Reading the interface of a minibinder for a DUF2237 domain-containing protein

The starting design is a helical minibinder of 64 residues, modelled with its second and third helices and its tail against a DUF2237 domain-containing protein. Every structure and binding outcome here is a prediction, with no affinity measurement behind it.

Target sequence: MSDNQKNVLGEDLEECSNDPLTGWHRDGCCSTDENDHGVHTVCAKVTTEFLEWCKEAGNDLITPHPEFGFPGLKAGDGWCVCASWYARAADAGKPCPVYLKRTHEKTLKLVSMEVLKKNAIDLS

Starting binder sequence: MDIEEIMDFVEKRMSGMNNEEKIKYLRKVMALVEILVERGLLTEEEKEELDKEFSRIAFKMIFQ

This is the structural model for those sequences.
């Protein structure tokens, strides 16, 4: 959407990734709306460890599914991760880097700023 | 055929499934759509529209 959605820093939400294409609105941004019950708002720079944990826990983001247009993620890819899945990974000691400027403010309802800042790669 | 009604049914059915089950279910639905096209019960245009909706719902409910 072209709305003035905000990131967790209170600034205009920045784009997450177009390759792979991500986002609830399939526009590369971790924007959201009232229908996004999964809250796909955390722009994560996924790692092998994070991806493996997700797969073991039931969220396989590694295996390609070209029939659905899902390429499978690799370490270094940006992805708009479901906030509760990110929280669970972090609680399990398996977080991955996040881009605070690309992470929607609604994330704070599910993941603390402390956890986000610990894993931030765009905080100076 | 009302694609909106079909997708509402599919979404409700998937809501009680884990991700592996959702993937298998969607694959079965897509295979049935192909059979219906081969038998002249759906058009290629309707199949293309459904395939877009199946991709959208997969990103909504599976790849989280």

From the binder's second helix, Ile23, Leu26, Arg27 and Met30 meet a target patch made of His65, Glu67 and Phe68. On the third helix, Ser55 and Ala58 also touch target Phe68, Phe59 lies beside target Phe70 and Trp79, and Lys60 rests on target Trp24. The binder's Phe63 and Gln64 continue the interface into the tail. Each candidate is made from the best design so far, called the working design.

What happens when F63H puts histidine in the binder's tail?

Prediction: The effect on binding is strongly negative. Phe63 nestles against target His65, Phe68 and Phe70, whereas the histidine candidate cannot be placed reliably on the target. A smaller, more polar ring probably suits this aromatic patch poorly.

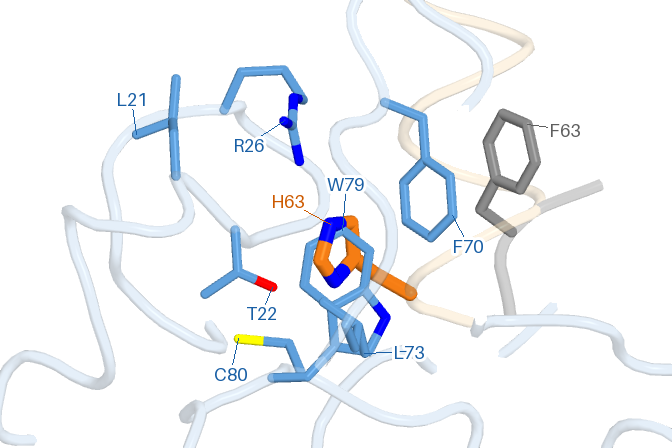
F63H is overlaid on the earlier design's pose, with the old side chain gray, the new one orange and target residues, including Arg26, Phe70 and Trp79, blue. In every panel, a dashed line is a polar contact in that particular model; the discussion ignores those that don't recur across predictions.

How does the third helix take to threonine, with F59T?

Prediction: Binding is expected to diminish sharply. Phe59 lies against target Arg26, Gly69, Phe70 and Trp79. Threonine instead touches target Trp24 and His40, and hydrogen bonds to Arg26 and, through its backbone, to His40. Even with further contacts gained elsewhere, these apparently cannot replace a broad nonpolar ring.

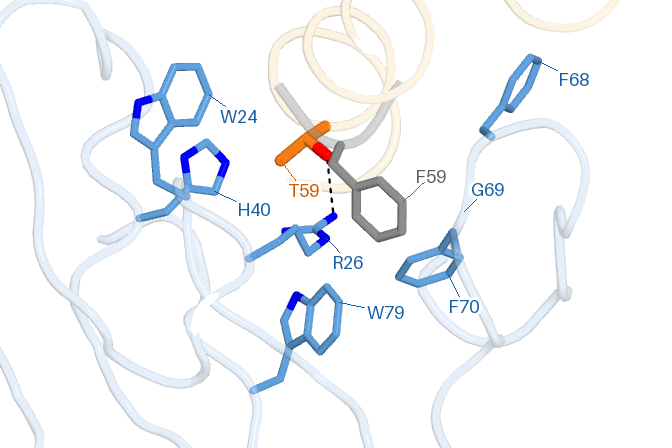
F59T is shown with target Trp24, Arg26, His40, Phe70 and Trp79.

What if the tail carries isoleucine, through F63I?

Prediction: This swap is predicted to impair binding severely. Isoleucine keeps the contact with target Phe70 but misses His65 and Phe68, and binder Arg27 and Ser55 also lose contacts with that pair. Hydrophobic character alone seems insufficient without phenylalanine's reach and flat shape.

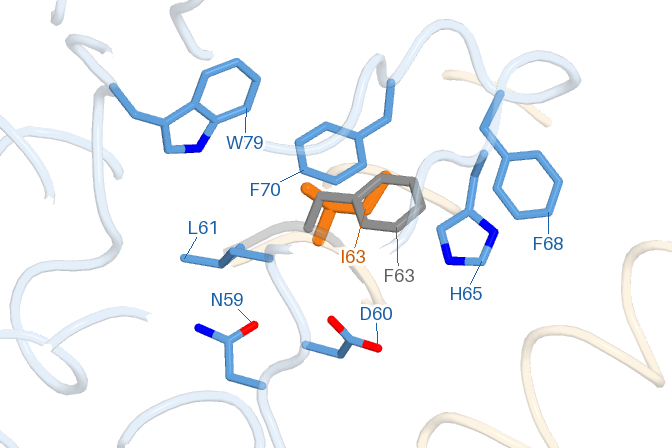
F63I is shown with target His65, Phe68 and Phe70.

And what follows from F63G, which puts glycine there?

Prediction: Modelled binding falls steeply. No dependable bound arrangement emerges. Glycine offers no side chain to target His65, Phe68 and Phe70, and it may also make the tail floppier.

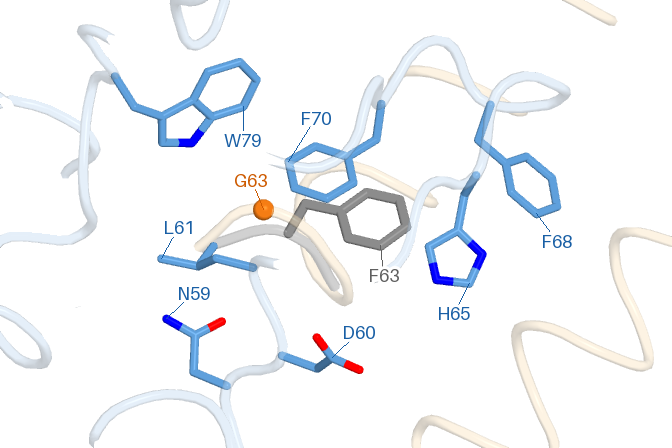
F63G appears near target Leu61, His65, Phe68 and Phe70.

What does K60H do near the end of the third helix?

Prediction: The swap is predicted to improve binding. Lysine simply leans on target Trp24, while histidine keeps that contact and adds a hydrogen bond to the Trp24 backbone. A compact ring with polar nitrogens plausibly serves both roles well. K60H enters the working design.

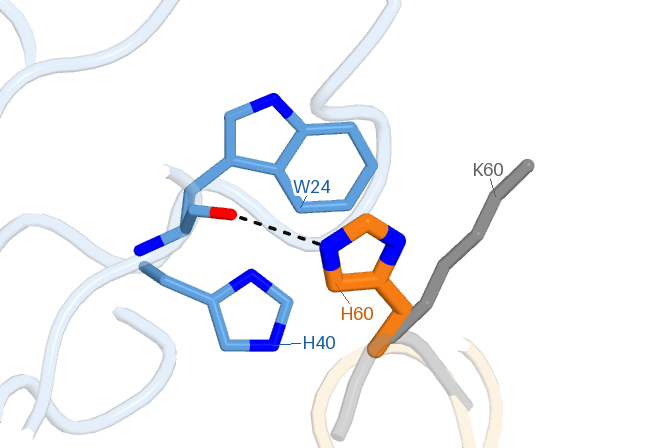
K60H is shown with target Trp24 and His40.

How does L26V play out in the second helix?

Prediction: The computed effect is large and negative. Both leucine and valine touch target Phe68, so the contacts alone do not explain it. Valine is shorter and less comfortable in a helix, and either property could matter.

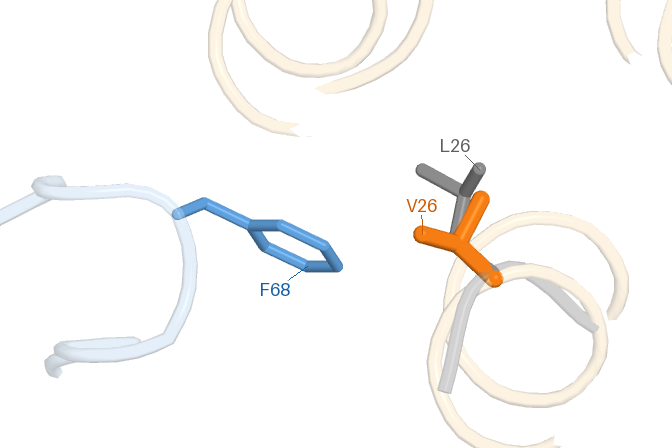
L26V is shown beside target Phe68.

What comes of making F9E, S55A and F59Q together?

Prediction: The combination is predicted to diminish binding greatly. Binder position 9, in the first helix, has no lasting target contact before or after. Ala55 still touches target Phe68 but lacks serine's hydrogen bond to its backbone. Gln59 hydrogen bonds to target Arg26 and touches Phe70, giving up Gly69 and Trp79. The blame cannot be assigned to any one swap.

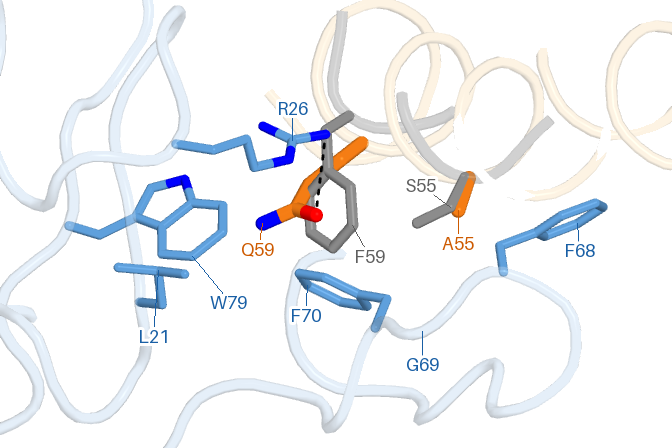
F59Q and S55A appear with target Arg26, Phe68, Gly69, Phe70 and Trp79.

How does arginine fare in the tail, with F63R?

Prediction: Binding is expected to suffer badly. The candidate has no trustworthy placement on the target. Arginine is large, but its charge is probably a poor match for the rings of target His65, Phe68 and Phe70, where phenylalanine sits.

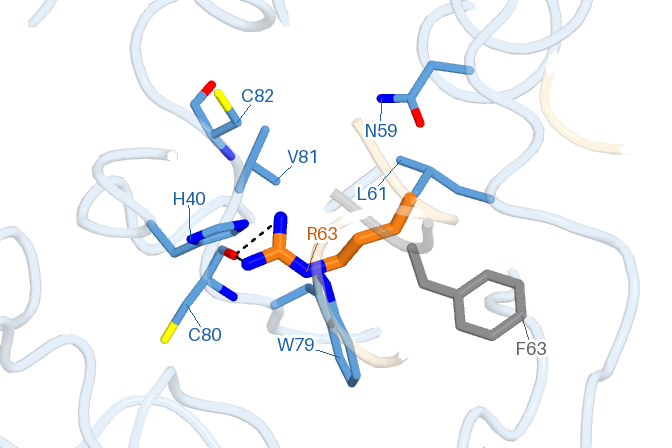
F63R is shown with target His40, Asn59, Leu61 and Trp79.

What does S55Y bring to the third helix?

Prediction: Its effect on modelled binding is strongly negative. Tyrosine stays against target Phe68, but serine's hydrogen bond to that residue's backbone disappears. Both side chains carry a hydroxyl, yet tyrosine likely holds it too far out to do the same job.

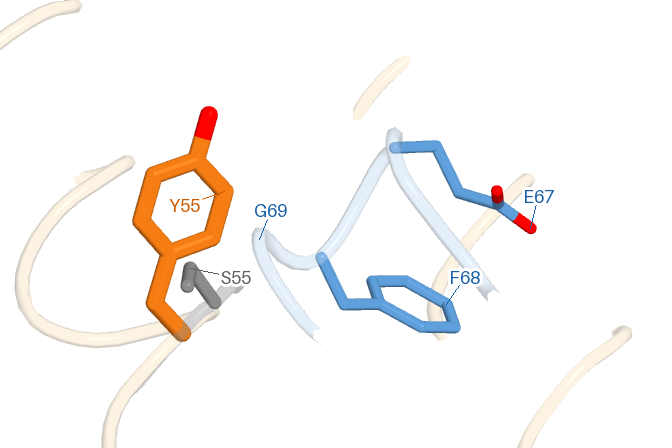
S55Y is shown with target Glu67, Phe68 and Gly69.

What if L26A places alanine in the second helix?

Prediction: This candidate is predicted to bind far less well. Alanine still touches target Phe68, but binder Ser55 loses its hold on that residue and binder Arg27 loses its hydrogen bond to target His65. Binder Arg56 and His60 gain contacts around target Trp24 and His40, suggesting that the binder shifts without leucine's bulk.

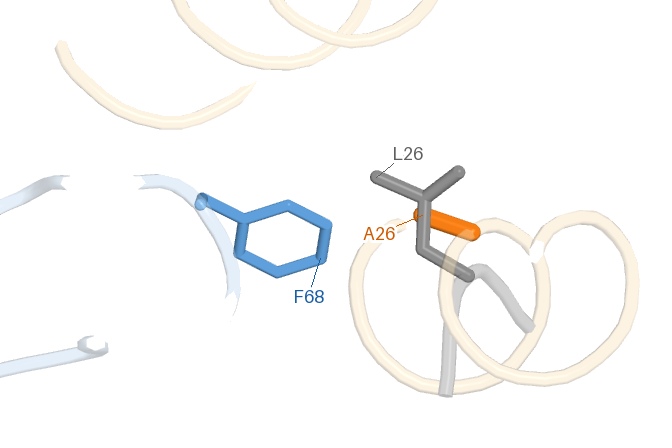
L26A is shown beside target Phe68.

What is the effect of R27Q, one position along?

Prediction: The swap is predicted to boost binding. Arginine forms a salt bridge with target Glu67 and a hydrogen bond to His65. Glutamine replaces these with a hydrogen bond to Glu67, while binder Gln64 gains one to target His40. The shorter, neutral side chain may let the whole binder settle better, and exposed salt bridges often contribute little. R27Q joins K60H in the working design.

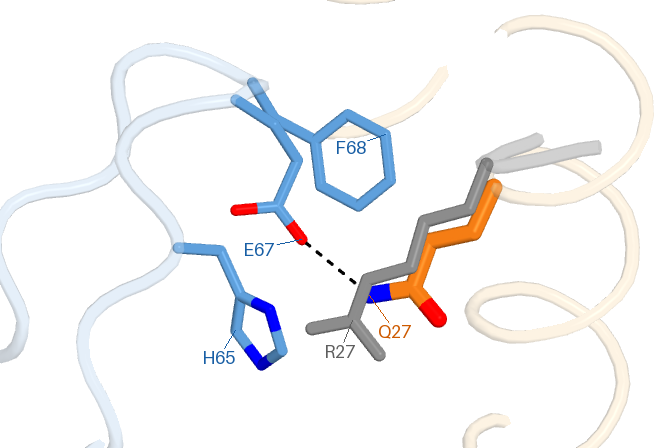
R27Q is shown with target His65, Glu67 and Phe68.

How does the binder's last residue respond to Q64Y?

Prediction: Computed binding is greatly diminished. Tyrosine retains the backbone hydrogen bonds to target Asn59 and Cys82 and the contact with Trp85, and also presses against Asn59 and Cys82. It loses glutamine's hydrogen bond to target His40, which may be worth more than the added surface.

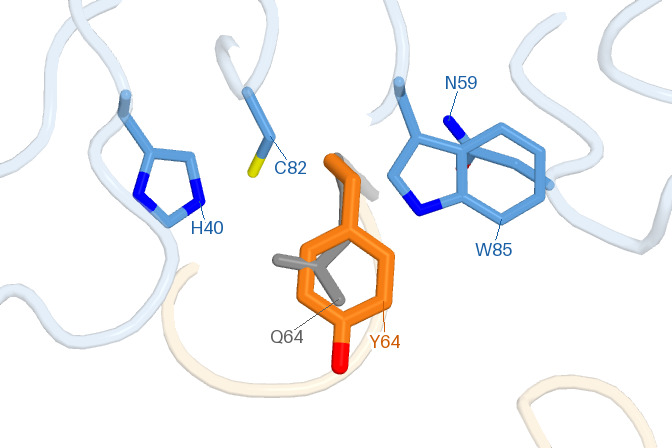
Q64Y is shown with target His40, Asn59, Cys82 and Trp85.

What happens with methionine in the third helix, through F59M?

Prediction: The effect on binding is negative. Methionine keeps target Arg26, Gly69 and Phe70 within reach but misses Trp79, and binder Gln64 loses its bond to target His40. A flexible nonpolar chain seems to be only a partial substitute for the ring.

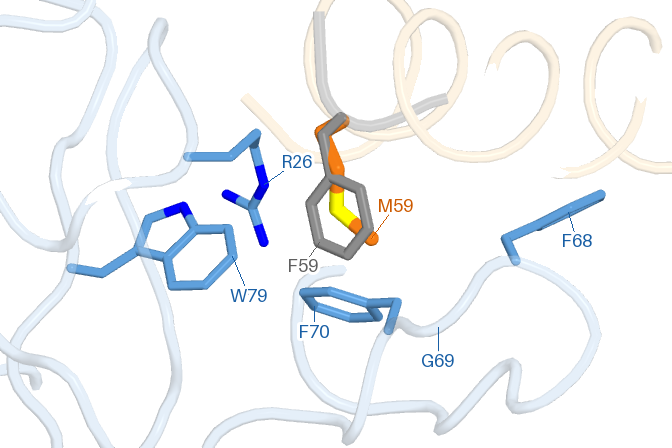
F59M is shown with target Arg26, Gly69, Phe70 and Trp79.

How does M30Y sit in the second helix?

Prediction: It is predicted to impair binding severely. Methionine lies across target Glu67 and Phe68, whereas tyrosine touches only Phe68. Binder Ser55 fits less closely against that ring, and binder His60 and Gln64 lose hydrogen bonds to target Trp24 and His40. The rigid tyrosine may nudge the interface out of alignment.

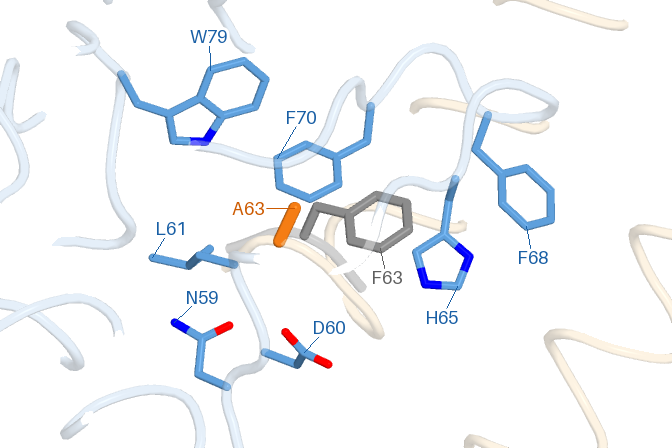
M30Y is shown with target Glu67 and Phe68.

What does alanine do in the tail, with F63A?

Prediction: Expected binding drops a long way. The candidate yields no reliable bound structure. A methyl group presumably cannot span target His65, Phe68 and Phe70 as phenylalanine does.

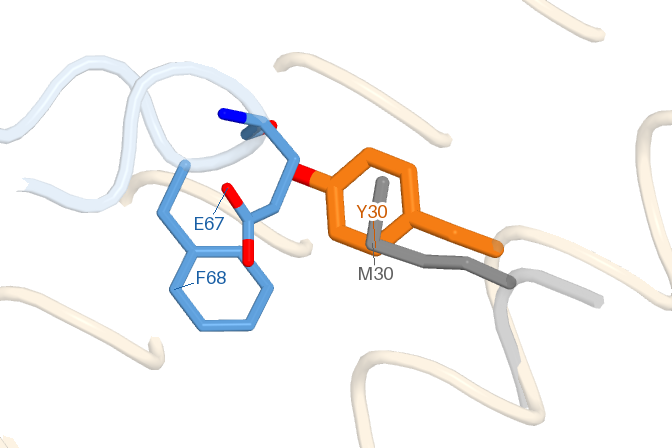
F63A is shown with target His65, Phe68, Phe70 and Trp79.

How does L26A behave now that the working design carries Gln27?

Prediction: The effect is again strongly negative. Alanine remains in touch with target Phe68, but binder Ser55 lets go of it, and binder Asn19 loses its hydrogen bond to the backbone of target Gly58. New contacts appear around target Trp24 and His40, as before, hinting that Leu26 helps set the binder's position.

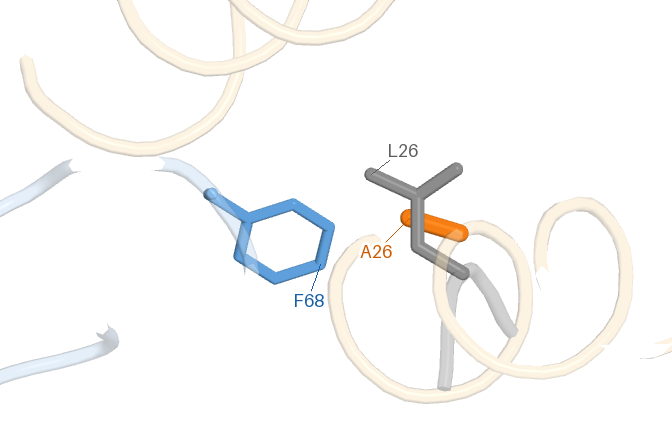
L26A appears next to target Phe68.

What about valine in the third helix, with F59V?

Prediction: This swap is predicted to diminish binding sharply. Valine reaches only target Arg26, leaving Gly69, Phe70 and Trp79, and binder Gln64 loses its bond to target His40. It probably fills less of this space than methionine, whose predicted penalty is smaller.

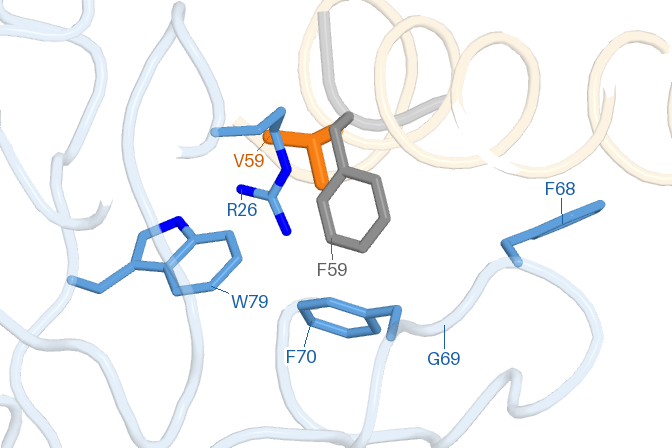
F59V is shown with target Arg26, Gly69, Phe70 and Trp79.

What results when K28M, M30R and F59M arrive together?

Prediction: Modelled binding is essentially unchanged, and the working design stays as it is. Binder position 28 makes no persistent target contact in either form. Arg30 lies along target Glu67 and Phe68 as methionine does, Met59 again misses target Trp79, and binder Gln27 gains a contact with Phe68. Since F59M alone is unfavorable, one or both companion swaps appear to offset it.

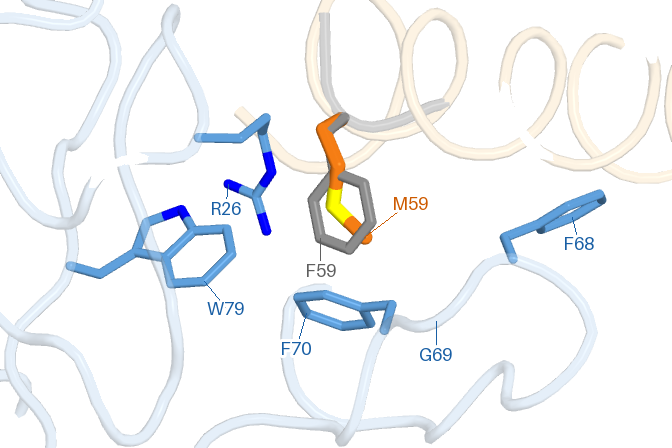
F59M is shown among target Arg26, Phe68, Gly69, Phe70 and Trp79.

What comes of combining I23V, V29L and R56M?

Prediction: Together they are predicted to improve binding, and all three enter the working design. Val23 touches target His65, as isoleucine does, and binder position 29 has no lasting target contact either way. Met56 rests against target Arg26, where Arg56 has no consistent partner. Removing a positive charge near a target arginine while adding nonpolar contact could help, but none of these swaps is tested alone.

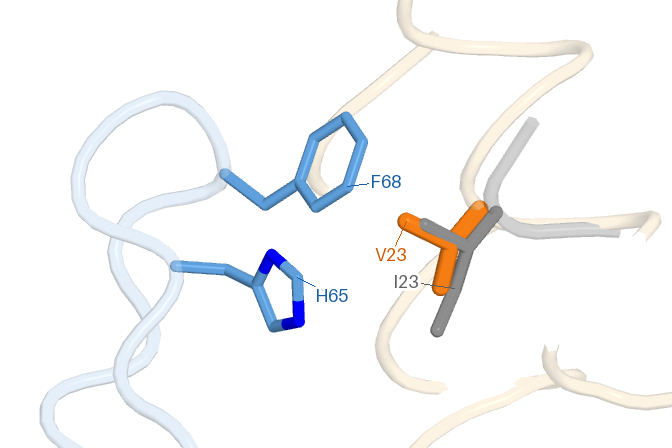
I23V is shown with target His65 and Phe68.

This candidate is the best overall. It carries I23V, R27Q, V29L, R56M and K60H, has a confidently modelled interface, and is predicted to bind far better than the starting design.

Final binder sequence: MDIEEIMDFVEKRMSGMNNEEKVKYLQKLMALVEILVERGLLTEEEKEELDKEFSMIAFHMIFQ

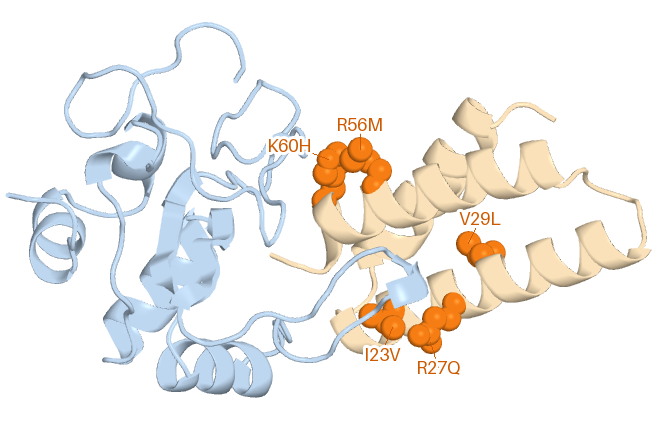
The whole final complex is shown with the target pale blue, the binder pale orange and the side chains that differ from the start as orange spheres.

For this target, the predictions favor phenylalanine at binder positions 59 and 63, covering the aromatic surface of target Phe68, Phe70 and Trp79. Around target Phe68, they favor leucine at binder position 26, a small hydrogen-bonding serine at 55, and a long, flexible side chain such as methionine at 30. The preferred polar partners are binder Gln27 for target Glu67, His60 for target Trp24, and Gln64 for target His40, with the tail's backbone bonded to target Asn59 and Cys82. Binder Val23, Leu29 and Met56 are supported only as a group.

The predictions argue against replacing either phenylalanine, even with another nonpolar residue, against shortening Leu26, and against putting tyrosine at binder positions 30, 55 or 64.